A helical minibinder against a SHOCT domain-containing protein

The target was a SHOCT domain-containing protein from a Verrucomicrobiota bacterium, possibly a single domain of it. Its site comprised two helices and their connecting loop, a nonpolar surface bordered by glutamates.

Target sequence: MNVLLGMIALTGTIAAAGCGYGLQRCRQARRRDEERAAAEAEVRREAENLELVIEQLDALHRQTGFNVSTSRAEVQKALEELRRTAPPSAGR

The 71-residue starting binder laid two helices against this site: SLSGEERERMEEARRMRMLAAGLRRLAKNLRERAERRKRVGTGLALRIARRLEKAAKALEEMAREIEEARP

The two are predicted to dock like this:
């Protein structure tokens, strides 16, 4: 109970000081960074899904000889556009 | 010949249809995100969705041709 009251009072003081100054700027910057990280993770997952589709199209072509070049070209172009705007950042 | 080879070609057409459905699902997710977010490359997401829909349509047409062709 006392720890909860202390945390509420501390939070209220920080929120008041940050309403238009440094704490609000830090909170907004952290949210933008988190939103960017989430968006990059979503793009990375989408690129992985497209890579899997390309692999399945290649396997289908090898097994059957069917011409999937039109579909593969569109998926490959989509993958290249994703990579161009969100480069692979596995080391980041 | 009505052997398993014709059945395997029909199964491959089915795999093409499943890939196309997956591409349409990804395109739908991209379109919904572009409408909600509006800040992360809305034009890029829509362009990619259109490419995936084109790819899905080509796969569905190929699968239909395989199912209709009876050489």
């Amino acid at each position: 109970m006392n720890v909860l009251l202390g945390m509420i009072a501390l939070t209220g003081t920080i929120a008041a000081a940050g309403c238009g100054y440094g704490l609000q700027r830090c909170r907004q910057a952290r949210r933008r960074d988190e939103e960017r990280a989430a968006a990059e993770a979503e793009v990375r997952r989408e690129a992985e899904n497209l890579e899997l589709v390309i692999e399945q199209l290649d396997a289908l072509h090898r097994q059957t000889g069917f011409n999937v070049s039109t579909s593969r070209a569109e998926v490959q172009k989509a993958l290249e556009e994703l990579r161009r705007t969100a480069p692979p950042s596995a080391g980041r | 010949s009505l052997s398993g080879e014709e059945r395997e070609r029909m199964e491959e057409a089915r795999r093409m249809r499943m890939l196309a459905a997956g591409l349409r699902r990804l395109a739908k997710n991209l379109r919904e995100r572009a409408e909600r977010r509006k800040r992360v490359g809305t034009g890029l997401a829509l362009r990619i969705a259109r490419r995936l829909e084109k790819a899905a349509k080509a796969l569905e047409e190929m699968a239909r041709e395989i199912e209709e062709a009876r050489p």

All complexes were modeled, and all binding outcomes were predictions rather than measurements. Each step mutated the baseline, the best binder so far, and only improvements were carried forward.

The first step, Leu59Ala, shortened a side chain on the binder's second helix that rested against target Leu57 and Ser71. In the model, it greatly impaired binding. No reliable placement emerged, probably because a methyl group could not fill the leucine's space.

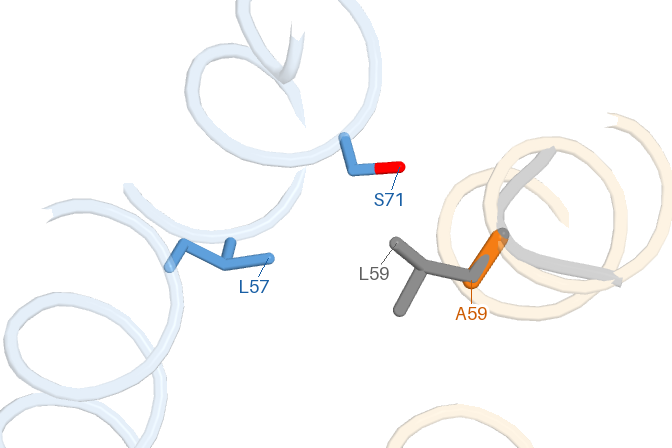
Leu59Ala beside target Leu57 and Ser71, with the old side chain gray, the new one orange and target residues blue. Only one of the repeated predictions is pictured each time, with dashes for its possible hydrogen bonds; the text goes by what most predictions agree on, which may be fewer bonds.

Ile66Leu altered the same helix's contact with Phe66 in the target's loop. The predicted hold became much looser, and the binding position was uncertain. These residues are isomers, so shape presumably mattered more than hydrophobicity alone.

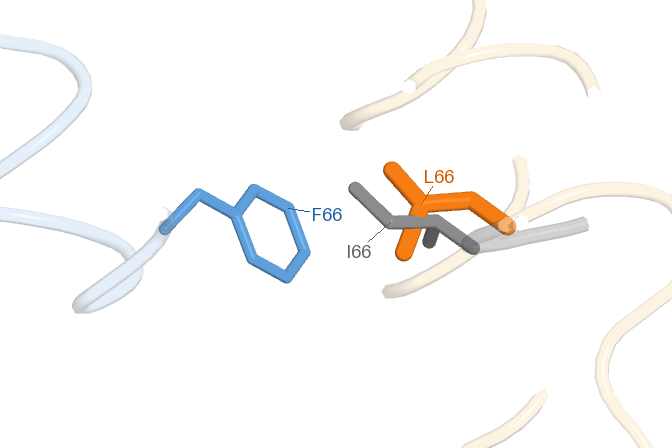
Ile66Leu beside target Phe66.

On the first helix, Arg33Tyr replaced an arginine that formed salt bridges with target Glu42 and Glu46. This variant was predicted to bind far more weakly. It had no well-defined position, suggesting that the arginine had helped to orient the starting binder.

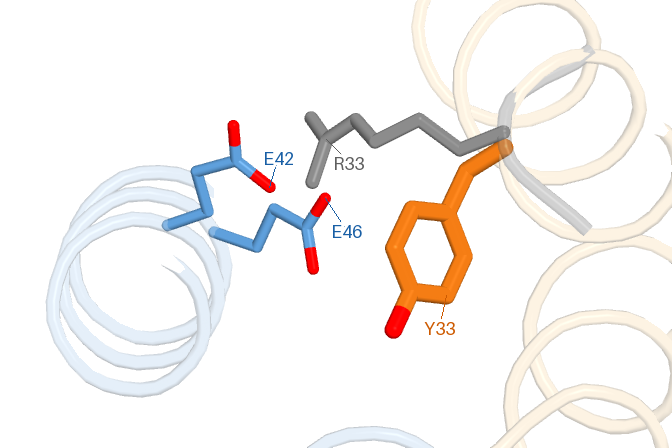
Arg33Tyr, overlaid on the baseline pose, with target Glu42 and Glu46.

Arg33Gln offered those glutamates a neutral amide instead. The computed verdict was severe impairment. Again no dependable complex formed, so hydrogen-bonding capacity alone apparently could not preserve the arrangement.

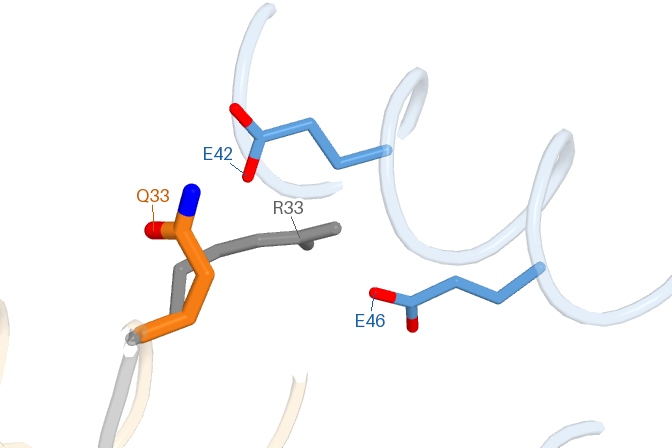
Arg33Gln, overlaid on the baseline pose, with target Glu42 and Glu46.

Arg51His changed a second-helix residue that bridged target Glu74 and Glu81 while lying against Ala78 and the like-charged Lys77. Predicted binding dropped sharply, with no trustworthy pose. Histidine, shorter and mostly neutral, probably could not engage both carboxylates.

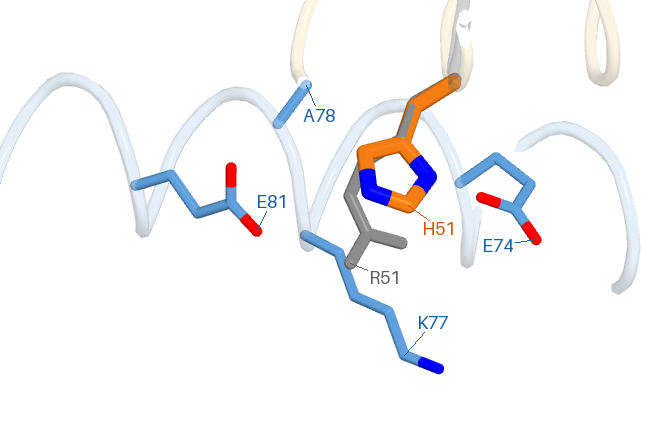
Arg51His, overlaid on the baseline pose, with target Glu74, Lys77, Ala78 and Glu81.

Leu59Ile moved the branch point of the side chain touching target Leu57 and Ser71. As modeled, it badly impaired binding and left the placement unresolved. Taken with the alanine result, this implied a need for leucine's shape as well as its volume.

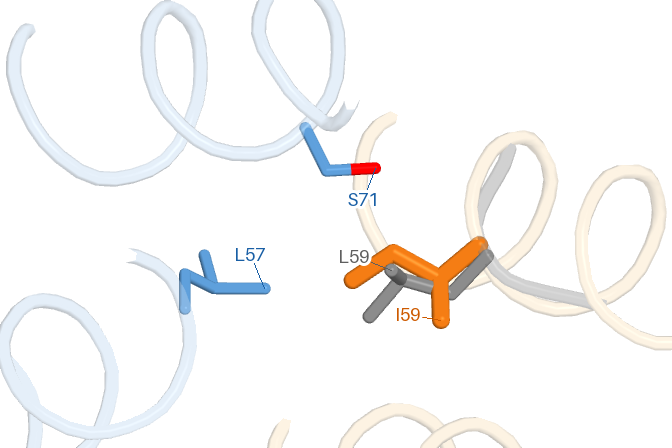
Leu59Ile, overlaid on the baseline pose, with target Leu57 and Ser71.

Arg47Val replaced another second-helix salt-bridge partner of target Glu81. The predicted grip was far looser, and no convincing complex was found. Either the lost charge or valine's low helical propensity could have been responsible.

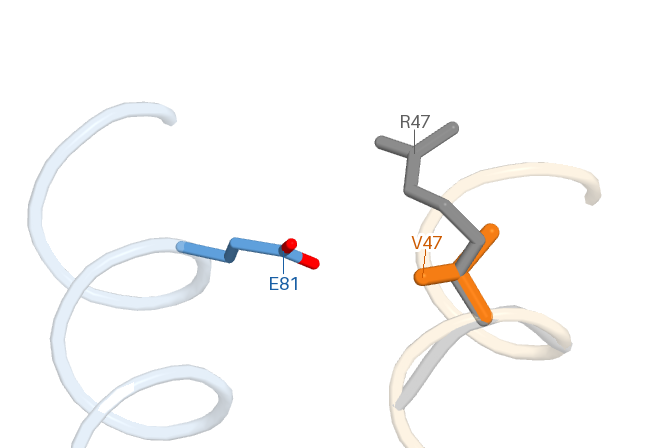
Arg47Val, overlaid on the baseline pose, with target Glu81.

Arg51Val put a short hydrocarbon in place of the arginine spanning target Glu74 and Glu81. The variant was expected to bind much less tightly. Like the histidine variant, it lacked a settled position, consistent with a need for length and positive charge.

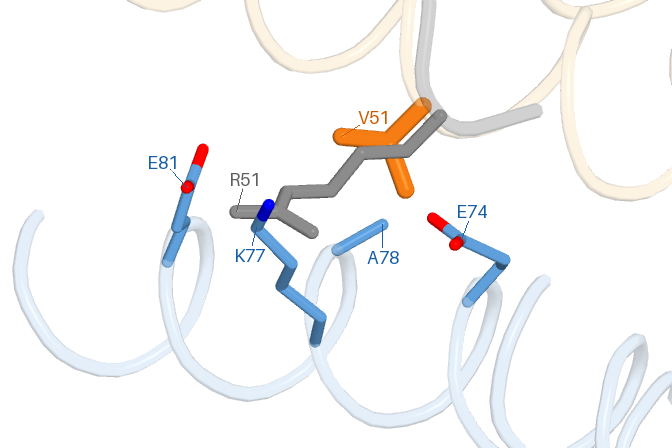
Arg51Val with target Glu74, Lys77, Ala78 and Glu81.

Met62Phe changed a second-helix residue that only grazed Asn67 in the target's loop. The prediction was a large impairment, without a credible pose. So faint an original contact explained little, though a rigid ring may have been hard to accommodate.

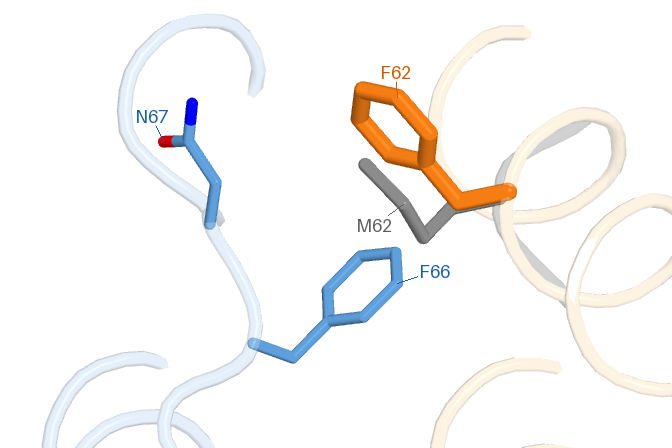
Met62Phe near target Phe66 and Asn67.

Leu26Val trimmed a first-helix residue in marginal contact with target Asn49 and Leu50. Predicted binding rose, and this variant became the baseline. Val26 lay against target Glu46 and Leu50, binder Leu19 gained contact with target Val53 and Leu57, and binder Asn29 hydrogen-bonded to Glu46. Binder Arg33 lost its bridge to Glu46 and its packing against Glu42. The smaller side chain probably let the helix seat more closely.

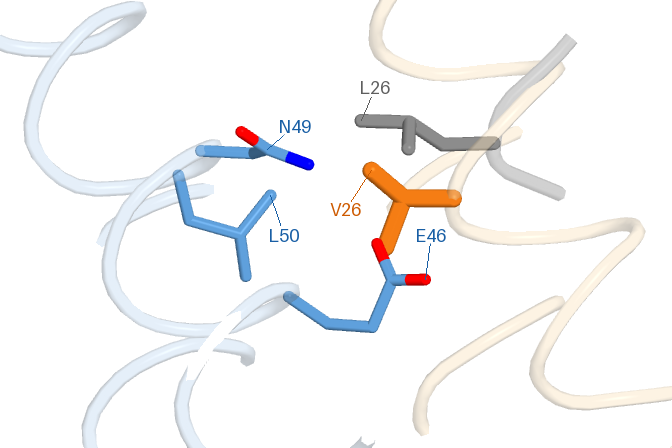
Leu26Val with target Glu46, Asn49 and Leu50.

Lys38Pro altered a binder loop residue with no persistent target contact. In the model, it greatly impaired binding. The proline made no steady contact either, and binder Leu44 gained one with target Glu81, which did not explain the loss. Proline may have constrained the turn between the helices unfavorably.

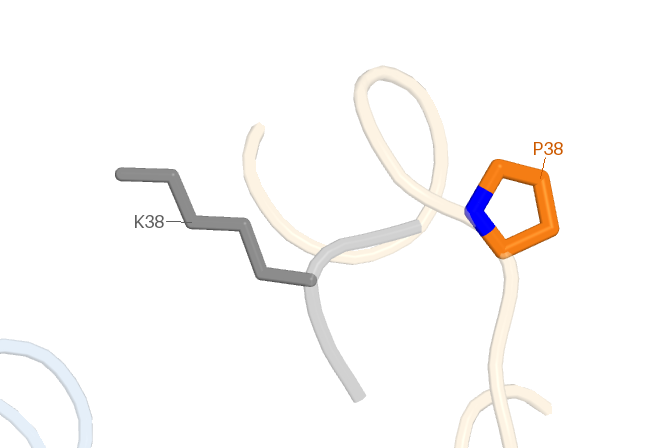
Lys38Pro, with the baseline overlaid on the new pose and no target residue near enough to draw.

Arg33Phe replaced an arginine that now paired with target Glu42 and hydrogen-bonded to the backbone of target Ala39. The predicted hold loosened, and the mutation was dropped. The binder adopted a different pose, with Phe33 against target Thr64 and Phe66, again suggesting that the arginine influenced orientation.

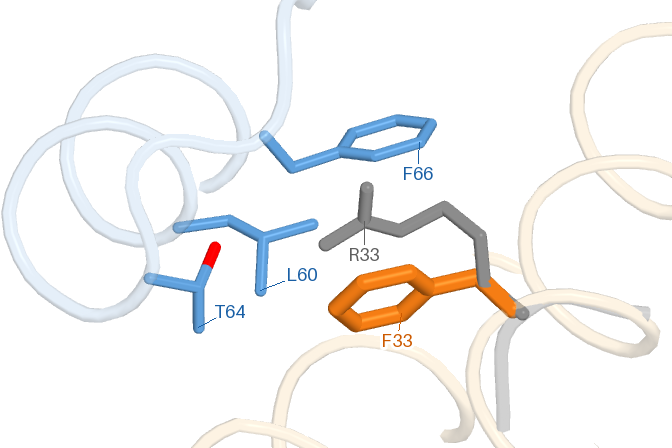
Arg33Phe with target Leu60, Thr64 and Phe66, the baseline overlaid on the new pose.

Ala58Met lengthened a second-helix residue that scarcely reached target Ser71. This variant was predicted to bind more tightly, and the mutation joined Leu26Val in the baseline. Met58 lay across target Thr70 and Ser71, its flexible chain plausibly covering surface beyond alanine's reach.

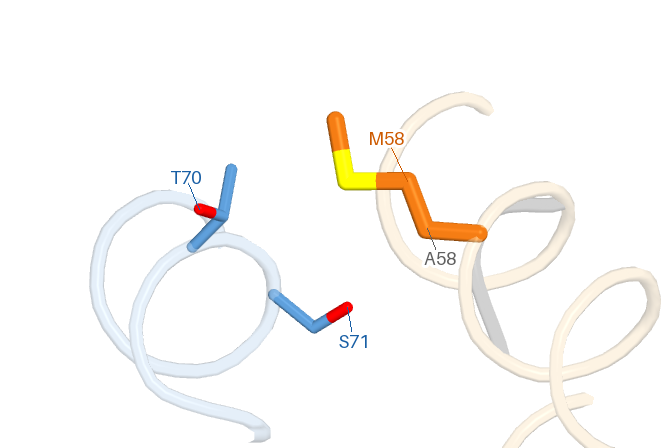
Ala58Met with target Thr70 and Ser71.

Met62Gln made a polar residue of the methionine, which by then rested on target Val68. The computed verdict was essentially no change, so the baseline stood. Gln62 hydrogen-bonded to the backbone of target Asn67, perhaps offsetting the lost packing. Unlike phenylalanine, it retained a slender, flexible shape.

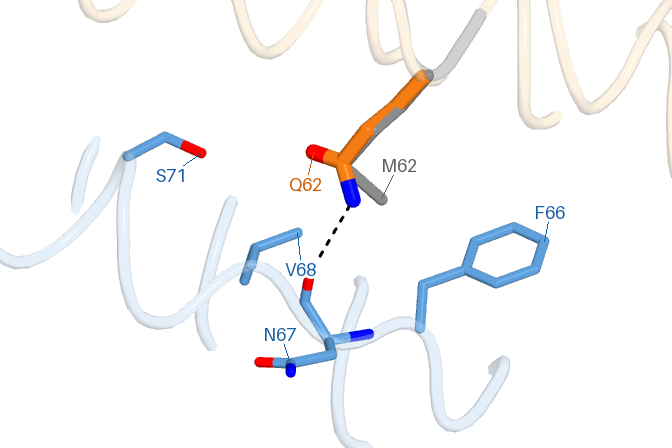
Met62Gln with target Phe66, Asn67, Val68 and Ser71.

Arg33Glu reversed the charge of the residue touching target Ala39, Glu42 and Val43. Predicted binding held about steady, and the mutation was not retained. The pose differed, however, with Glu33 against target Phe66. Positive charge here thus seemed more important to the original placement than to binding as such, although the contacts did not explain why glutamate fared so well.

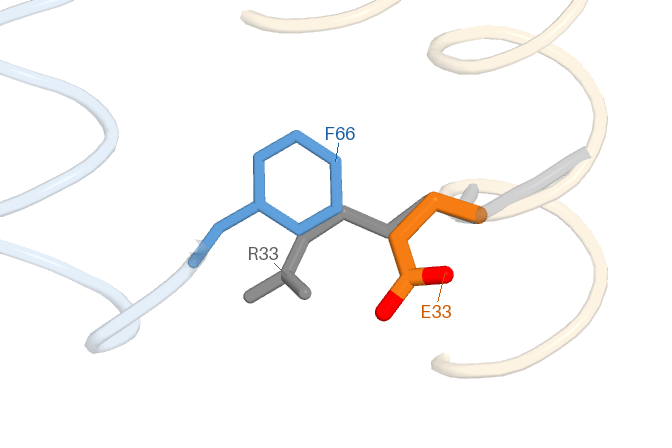
Arg33Glu with target Phe66, the baseline overlaid on the new pose.

Glu12Ala shortened a first-helix residue lying against target Thr64 and Phe66. As modeled, it enhanced binding, and it was kept. Ala12 still touched Phe66, while binder Arg15 gained contact with target Leu60. Removing a carboxylate from this largely nonpolar patch probably eased desolvation and allowed closer packing.

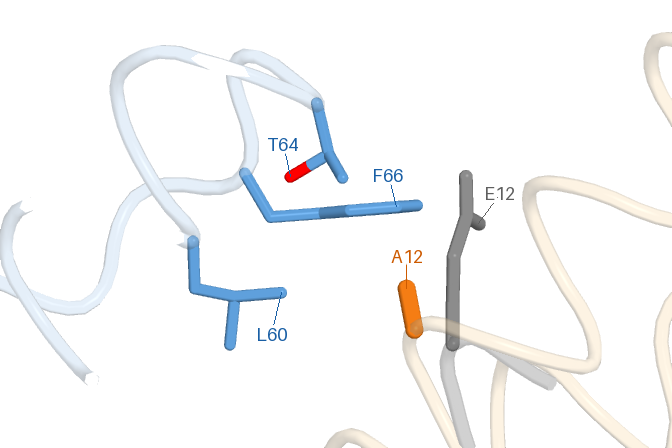
Glu12Ala with target Leu60, Thr64 and Phe66.

The best design was therefore Glu12Ala+Leu26Val+Ala58Met, predicted to bind far better than the starting binder through a confidently modeled interface.

Final sequence: SLSGEERERMEAARRMRMLAAGLRRVAKNLRERAERRKRVGTGLALRIARRLEKAAKMLEEMAREIEEARP

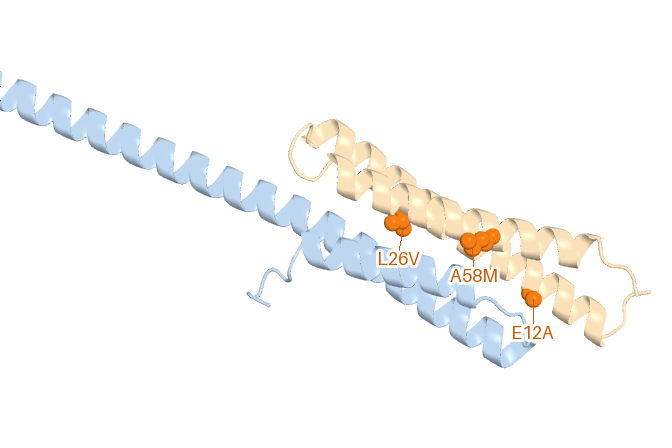
The final complex, with the target pale blue, the binder pale orange and the mutated side chains as orange spheres.

The predictions favored a closely fitted nonpolar core. Binder Met16, Leu19, Leu23, Ile48 and Leu52 covered target Leu50, Val53, Leu57, Leu60, Val75, Ala78 and Leu82, though these binder positions were never varied. Leu59 against target Leu57 and Ile66 against target Phe66 did not tolerate even their isomers. Small side chains suited binder positions 12 and 26, a longer nonpolar one suited 58, and flexible methionine or glutamine suited 62.

At the acidic border, the models favored binder Arg51 between target Glu74 and Glu81, accompanied by Lys54 at Glu74, Asn29 at Glu46 and Arg36 at Glu42. Arginine also remained the safest choice at binder positions 33 and 47, although neither kept its salt bridges in the final complex. The predictions argued against aromatic rings at 33 and 62, short uncharged residues at 47 and 51, a carboxylate at 12, and proline at 38 in the binder's loop.